Scientist: The target is a thioesterase domain-containing protein from Cytophagia: MNKTEHYDFLVKLFHSAPINKTIFVGSDMSLSDGEAKYELTVKEEFFHGGEAMHGAIYFKLLDDAAYFACATEVDDYFLVTKSYQIEFVRPVMGGKLTAKGKLLKADENGFLASSEILNEEGKVVGKGEGIFVKSRKPMPKLKD

The starting design is a 79-residue minibinder: SLGKTEEELAQDLYELSMFKQHLTAYVMLRTKDPAIIAAFEAEQDALLAEFKRTGDFDEISDKMEAVFEAFIAEIRRRQ

Where do they meet?

Colleague: Binder helices 1 and 3 cover the target's helical Phe9 and Leu13, its loop residue Phe78, and a loop where basic Arg136 and Lys137 precede nonpolar Met139, Pro140 and Leu142. All structures and outcomes here are computed and would need experimental confirmation. Each round edits the best design so far, the parent sequence.

Scientist: Would p.Phe19Tyr with p.Tyr26Lys hurt binding?

Colleague: No, they should help, and both are kept. Binder Tyr19 retains the old ring's contacts with target Phe78, Lys137, Met139 and Pro140. Binder Lys26 still meets target Phe9 and Met139 but leaves Met1 and Leu142. Neither swap can be credited alone.

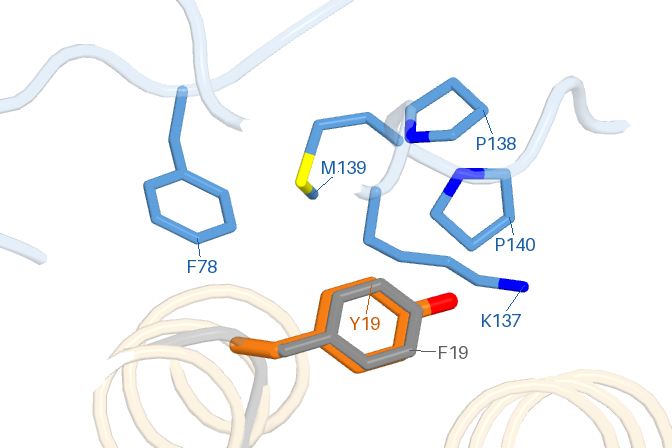
The p.Phe19Tyr swap, old side chain gray and new orange, with target residues including Phe78 and Pro140 in blue. Throughout, dashed lines are the polar contacts of just the one model drawn; only those that persist from model to model count as bonds in the text.

Scientist: Would p.Tyr14Lys with p.Gln21His be worth keeping?

Colleague: No, predicted binding declines sharply. The original residues rest against target Val80 and Leu13, respectively. The variant cannot be placed reliably, so the cause is unclear.

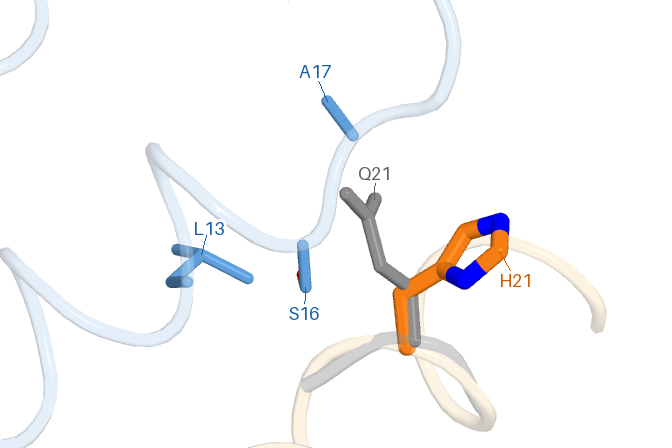
The p.Gln21His swap overlaid on the parent's pose, near target Leu13 and Ser16.

Scientist: What does p.Arg76Lys do to affinity?

Colleague: Predicted affinity hardly moves, so the parent sequence stays. Arginine grazes target Lys143 and Asp144, while the similarly charged lysine hydrogen-bonds to Asp144's backbone without evident benefit.

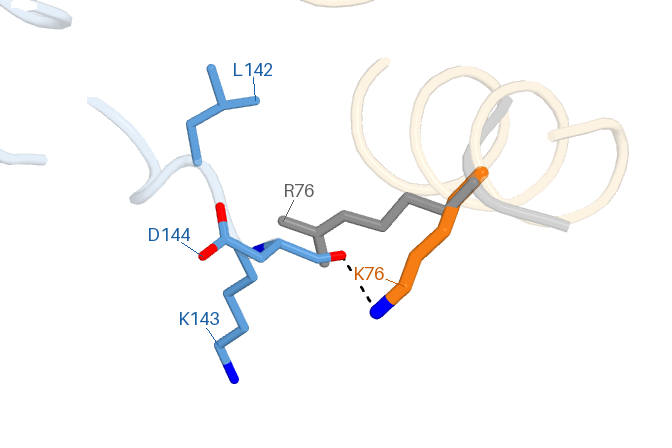
The p.Arg76Lys swap beside target Lys143 and Asp144.

Scientist: Would p.Tyr19Met with p.Met28Leu hurt?

Colleague: Yes, it's predicted to hurt. Binder Leu28 sits more closely against target Lys12, but position 19 loses target Phe78 and Lys137, and binder Glu15 loses its hydrogen bonds to the target backbone. A ring at 19 may help seat that loop.

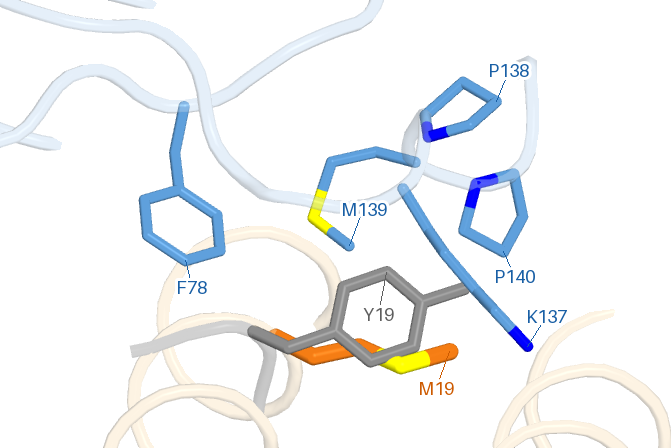
The p.Tyr19Met swap near target Phe78, Lys137 and Pro140.

Scientist: Is p.His22Val worth adopting?

Colleague: Yes, modelled binding improves, and it joins the parent sequence. Valine keeps histidine's contacts with target Phe9, Phe78 and Met139, though it loses Leu13, and binder Ala25 gains target Lys12. A compact nonpolar side chain probably suits this greasy patch better than a polar ring.

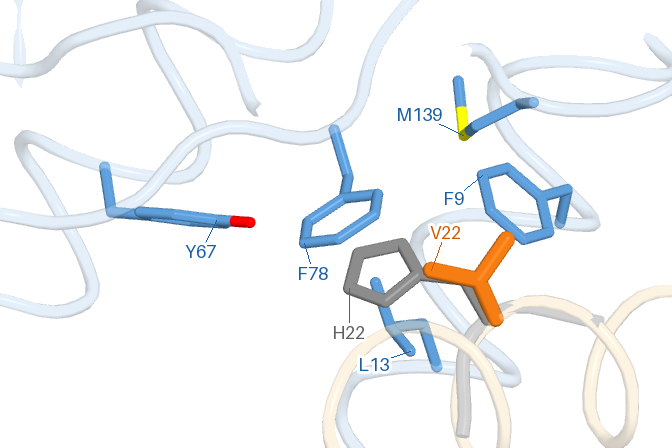
The p.His22Val swap among target Phe9, Phe78 and Met139.

Scientist: How do p.Glu65Tyr and p.Glu69Tyr affect affinity?

Colleague: They greatly reduce predicted affinity. Both rings meet target Pro140, and binder Tyr65 hydrogen-bonds to the backbone of target Pro138. However, binder Glu65's salt bridge to target Lys137 disappears, and the added packing apparently cannot compensate.

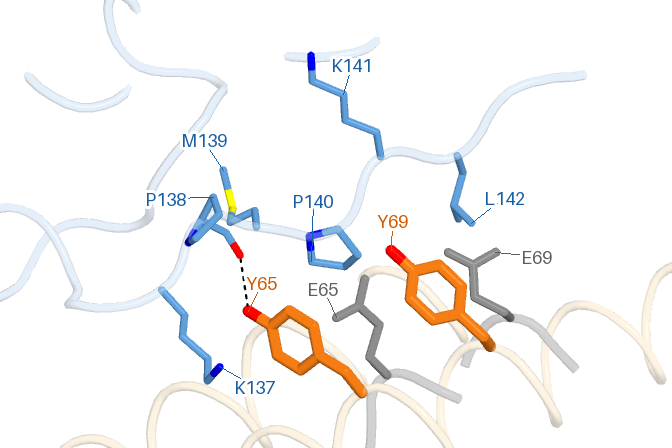
The p.Glu65Tyr and p.Glu69Tyr swaps along target Lys137 to Leu142.

Scientist: Would p.Glu65Asn with p.Glu69Gln hurt?

Colleague: Yes, it's expected to hurt badly. Binder Gln69 gains a hydrogen bond to target Lys141's backbone, but binder Asn65 only brushes target Pro140. Both rounds remove the salt bridge to target Lys137, suggesting that the charge at 65 matters.

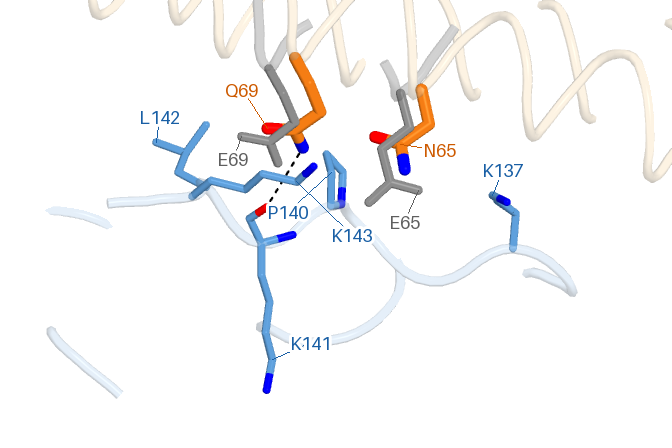
The p.Glu65Asn and p.Glu69Gln swaps near target Lys137, Pro140 and Lys141.

Scientist: Would p.Asp12Leu with p.Phe57Val be worth keeping?

Colleague: No, predicted binding falls steeply, with no dependable placement. In the parent sequence, binder Asp12 forms a salt bridge with target Arg136, and binder Phe57 lies against that arginine. Losing the charge, the ring or both could be responsible.

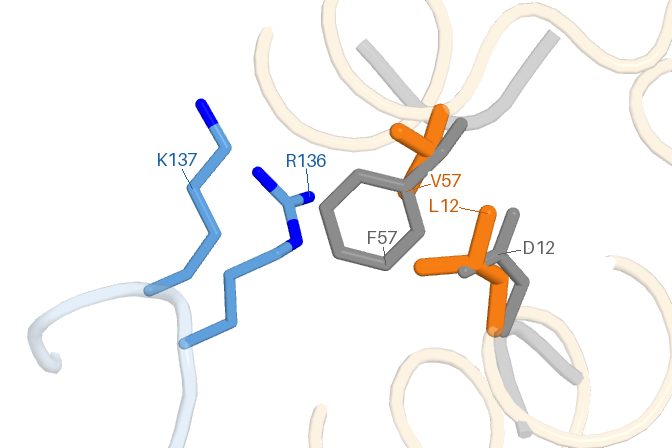
The p.Asp12Leu and p.Phe57Val swaps near target Arg136 and Lys137.

Scientist: What does p.Phe68Leu do to affinity?

Colleague: It lowers predicted affinity considerably. Leucine still touches target Pro140 and Leu142, but binder Lys26 loses target Met139 and Pro140, and binder Leu29 loses target Leu142. Other contacts appear, yet the larger ring may be needed to support packing across both helices.

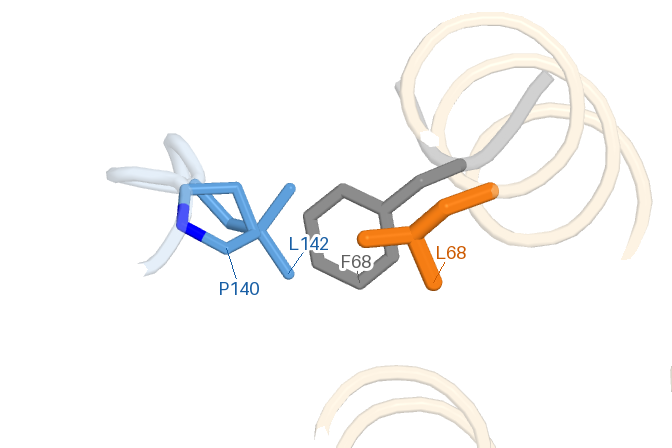
The p.Phe68Leu swap beside target Pro140 and Leu142.

Scientist: Would p.Val22His with p.Lys26Phe hurt?

Colleague: Yes, binding is predicted to weaken. Histidine regains target Leu13, while phenylalanine trades target Pro140 for Met1. This fits the earlier preference for valine at 22, though the effect of position 26 cannot be separated.

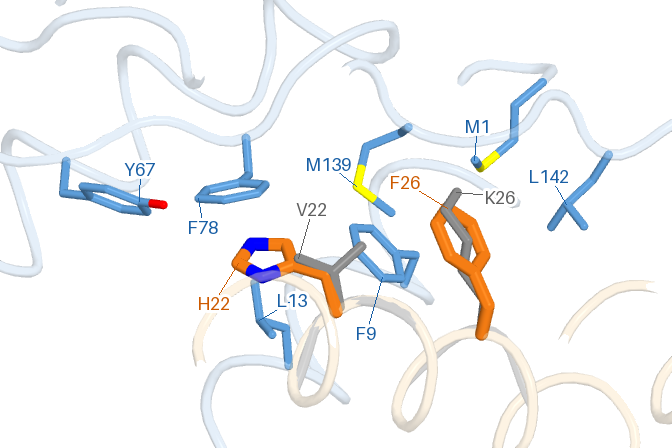
The p.Val22His and p.Lys26Phe swaps around target Phe9, Leu13 and Met139.

Scientist: Are p.Tyr19Asn and p.Glu69Asp worth adopting?

Colleague: No, computed binding drops sharply, and the binder's placement becomes uncertain. Binder Glu69 only skims target Pro140, whereas binder Tyr19 lies against target Phe78, Lys137 and Pro140. Losing the ring therefore seems the likelier cause.

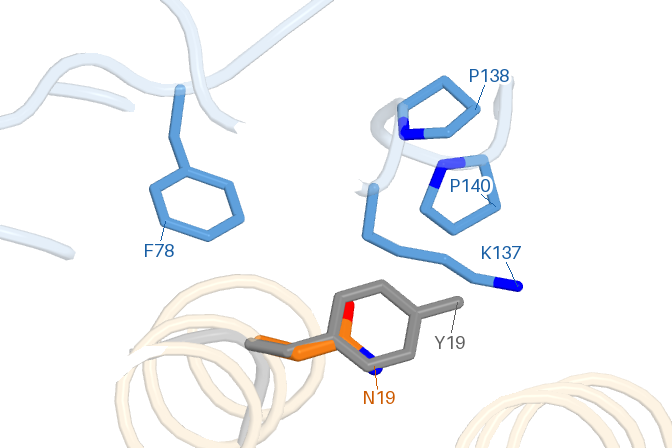
The p.Tyr19Asn swap overlaid on the parent's pose, near target Phe78, Lys137 and Pro140.

Scientist: What do p.Asp62Asn and p.Arg76Leu do to affinity?

Colleague: They raise predicted affinity, and both carry forward. At 62, a hydrogen bond replaces the salt bridge to target Lys137. At 76, a hydrogen bond to target Lys143's backbone gives way to packing against Lys143 and Asp144, and binder Arg30 bonds to that backbone instead. These exchanges don't reveal which swap helps.

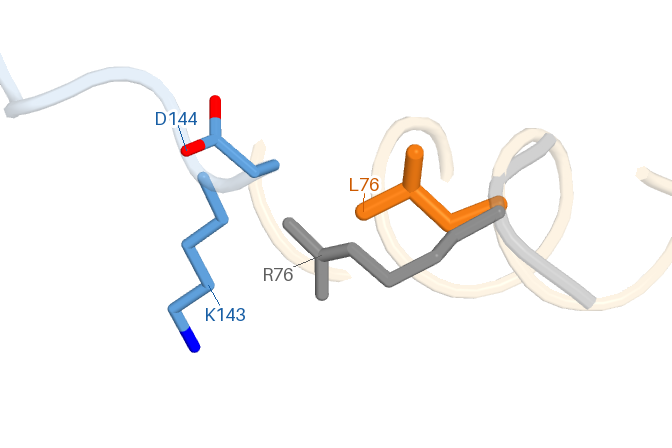
The p.Arg76Leu swap beside target Lys143 and Asp144.

Scientist: Would p.Glu15Pro with p.Glu69Gly hurt?

Colleague: Yes, severely in the prediction, leaving no trustworthy complex. Binder Glu15 pairs with target Arg136's charge and hydrogen-bonds to the backbone of Arg136 and Lys137, while binder Glu69 is peripheral. Proline cannot replace those bonds, and both proline and glycine tend to destabilize helices.

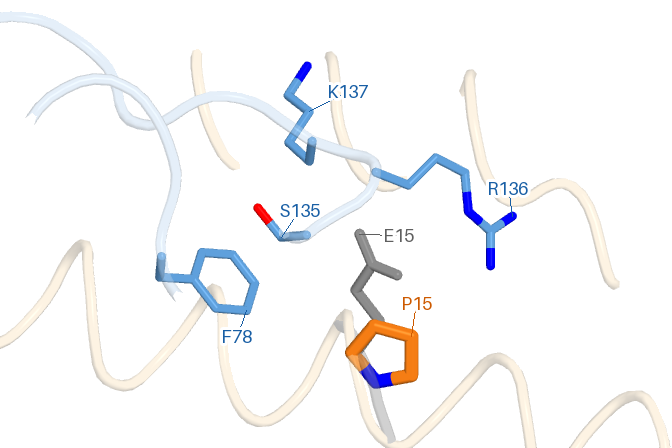
The p.Glu15Pro swap overlaid on the parent's pose, near target Arg136 and Lys137.

Scientist: Would p.Ser1Asn with p.Ile72Glu be worth keeping?

Colleague: No, modelled binding declines. Position 1 makes no lasting contact either way. Position 72 leaves target Leu142 and hydrogen-bonds to Lys143's backbone, while binder Arg30 loses its salt bridge to target Glu5. Nonpolar packing probably serves better at 72.

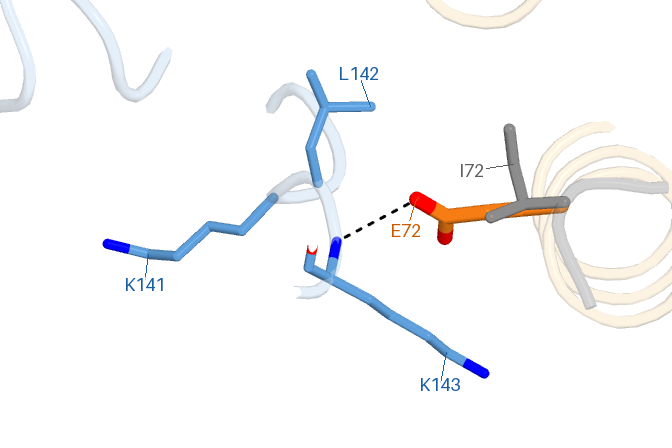
The p.Ile72Glu swap near target Leu142 and Lys143.

Scientist: How do p.Glu15Asp and p.Gln21Asn affect affinity?

Colleague: Predicted affinity falls a long way, and no reliable arrangement emerges. Binder Gln21 has only glancing contacts, so suspicion falls on position 15. Aspartate keeps the charge but may be too short to reach the backbone of target Arg136 and Lys137.

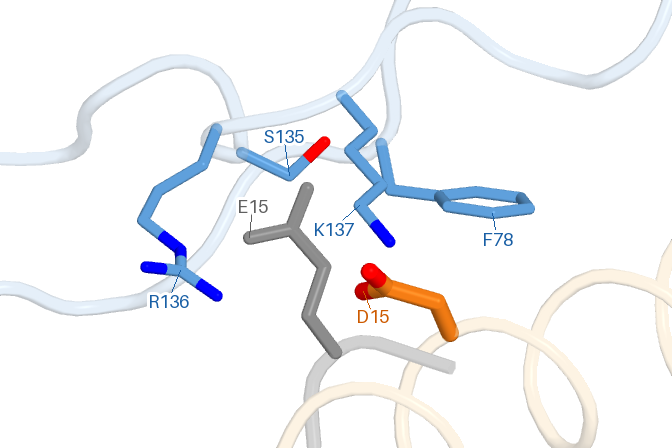
The p.Glu15Asp swap near target Phe78, Arg136 and Lys137.

Scientist: Would p.Phe71Tyr hurt?

Colleague: No, no real effect is expected, and the parent sequence stays. Neither ring makes sustained contact with the target.

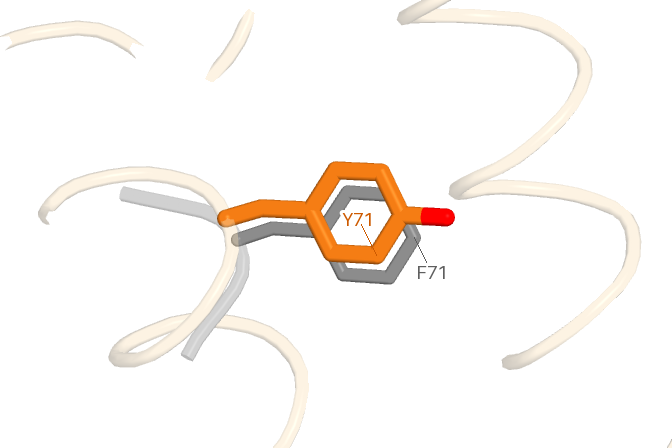
The p.Phe71Tyr swap, with no target residue close enough to draw.

Scientist: Are p.Tyr14Ala and p.Glu69Tyr worth adopting?

Colleague: Yes, predicted binding improves, and both are kept. Position 14 gives up target Val80, while binder Tyr69 settles against target Pro140, which glutamate only grazes. Binder Met18 also gains target Leu13. Neither swap is isolated, but tyrosine at 69 is tolerated with binder Glu65 intact, further implicating position 65 in the earlier double-tyrosine loss.

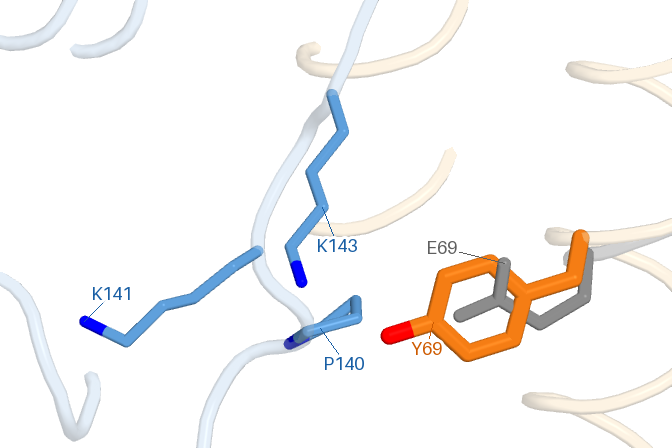
The p.Glu69Tyr swap near target Pro140, Lys141 and Lys143.

Scientist: Which design comes out best overall?

Colleague: The one carrying p.Tyr14Ala, p.Phe19Tyr, p.His22Val, p.Tyr26Lys, p.Asp62Asn, p.Glu69Tyr and p.Arg76Leu. It is predicted to bind far better than the start, with a confidently modelled interface: SLGKTEEELAQDLAELSMYKQVLTAKVMLRTKDPAIIAAFEAEQDALLAEFKRTGDFDEISNKMEAVFYAFIAEILRRQ

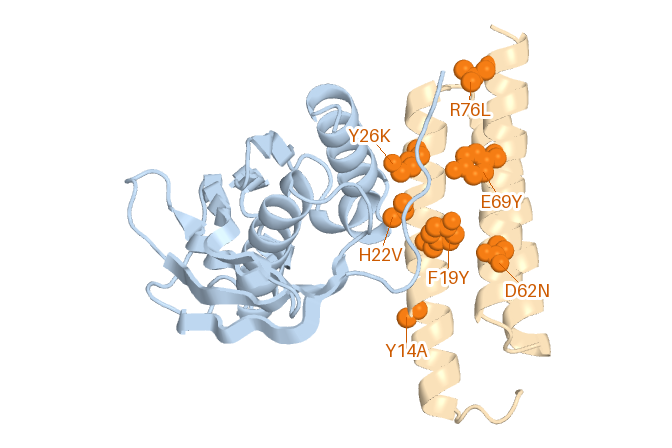
The final complex, target pale blue and binder pale orange, with changed side chains as orange spheres.

Scientist: So what does this target want from a binder?

Colleague: The predictions favor acidic partners for its basic loop: binder Asp12 and Glu65 for the charges of target Arg136 and Lys137, and a full-length glutamate at 15 for their backbone. Binder Phe57 also flanks that arginine, while 62 can be a neutral hydrogen-bonding residue.

Against the nonpolar surface, they favor a compact valine at binder position 22, aromatic rings at 19 and 68, and isoleucine at 72, with room for tyrosine at 69. The evidence is cleanest at 22 and 68, where single swaps isolate the effect.

They argue against shrinking those rings, shortening binder Glu15, putting helix breakers in the interface, or trading the salt bridges at 12 and 65 for extra packing.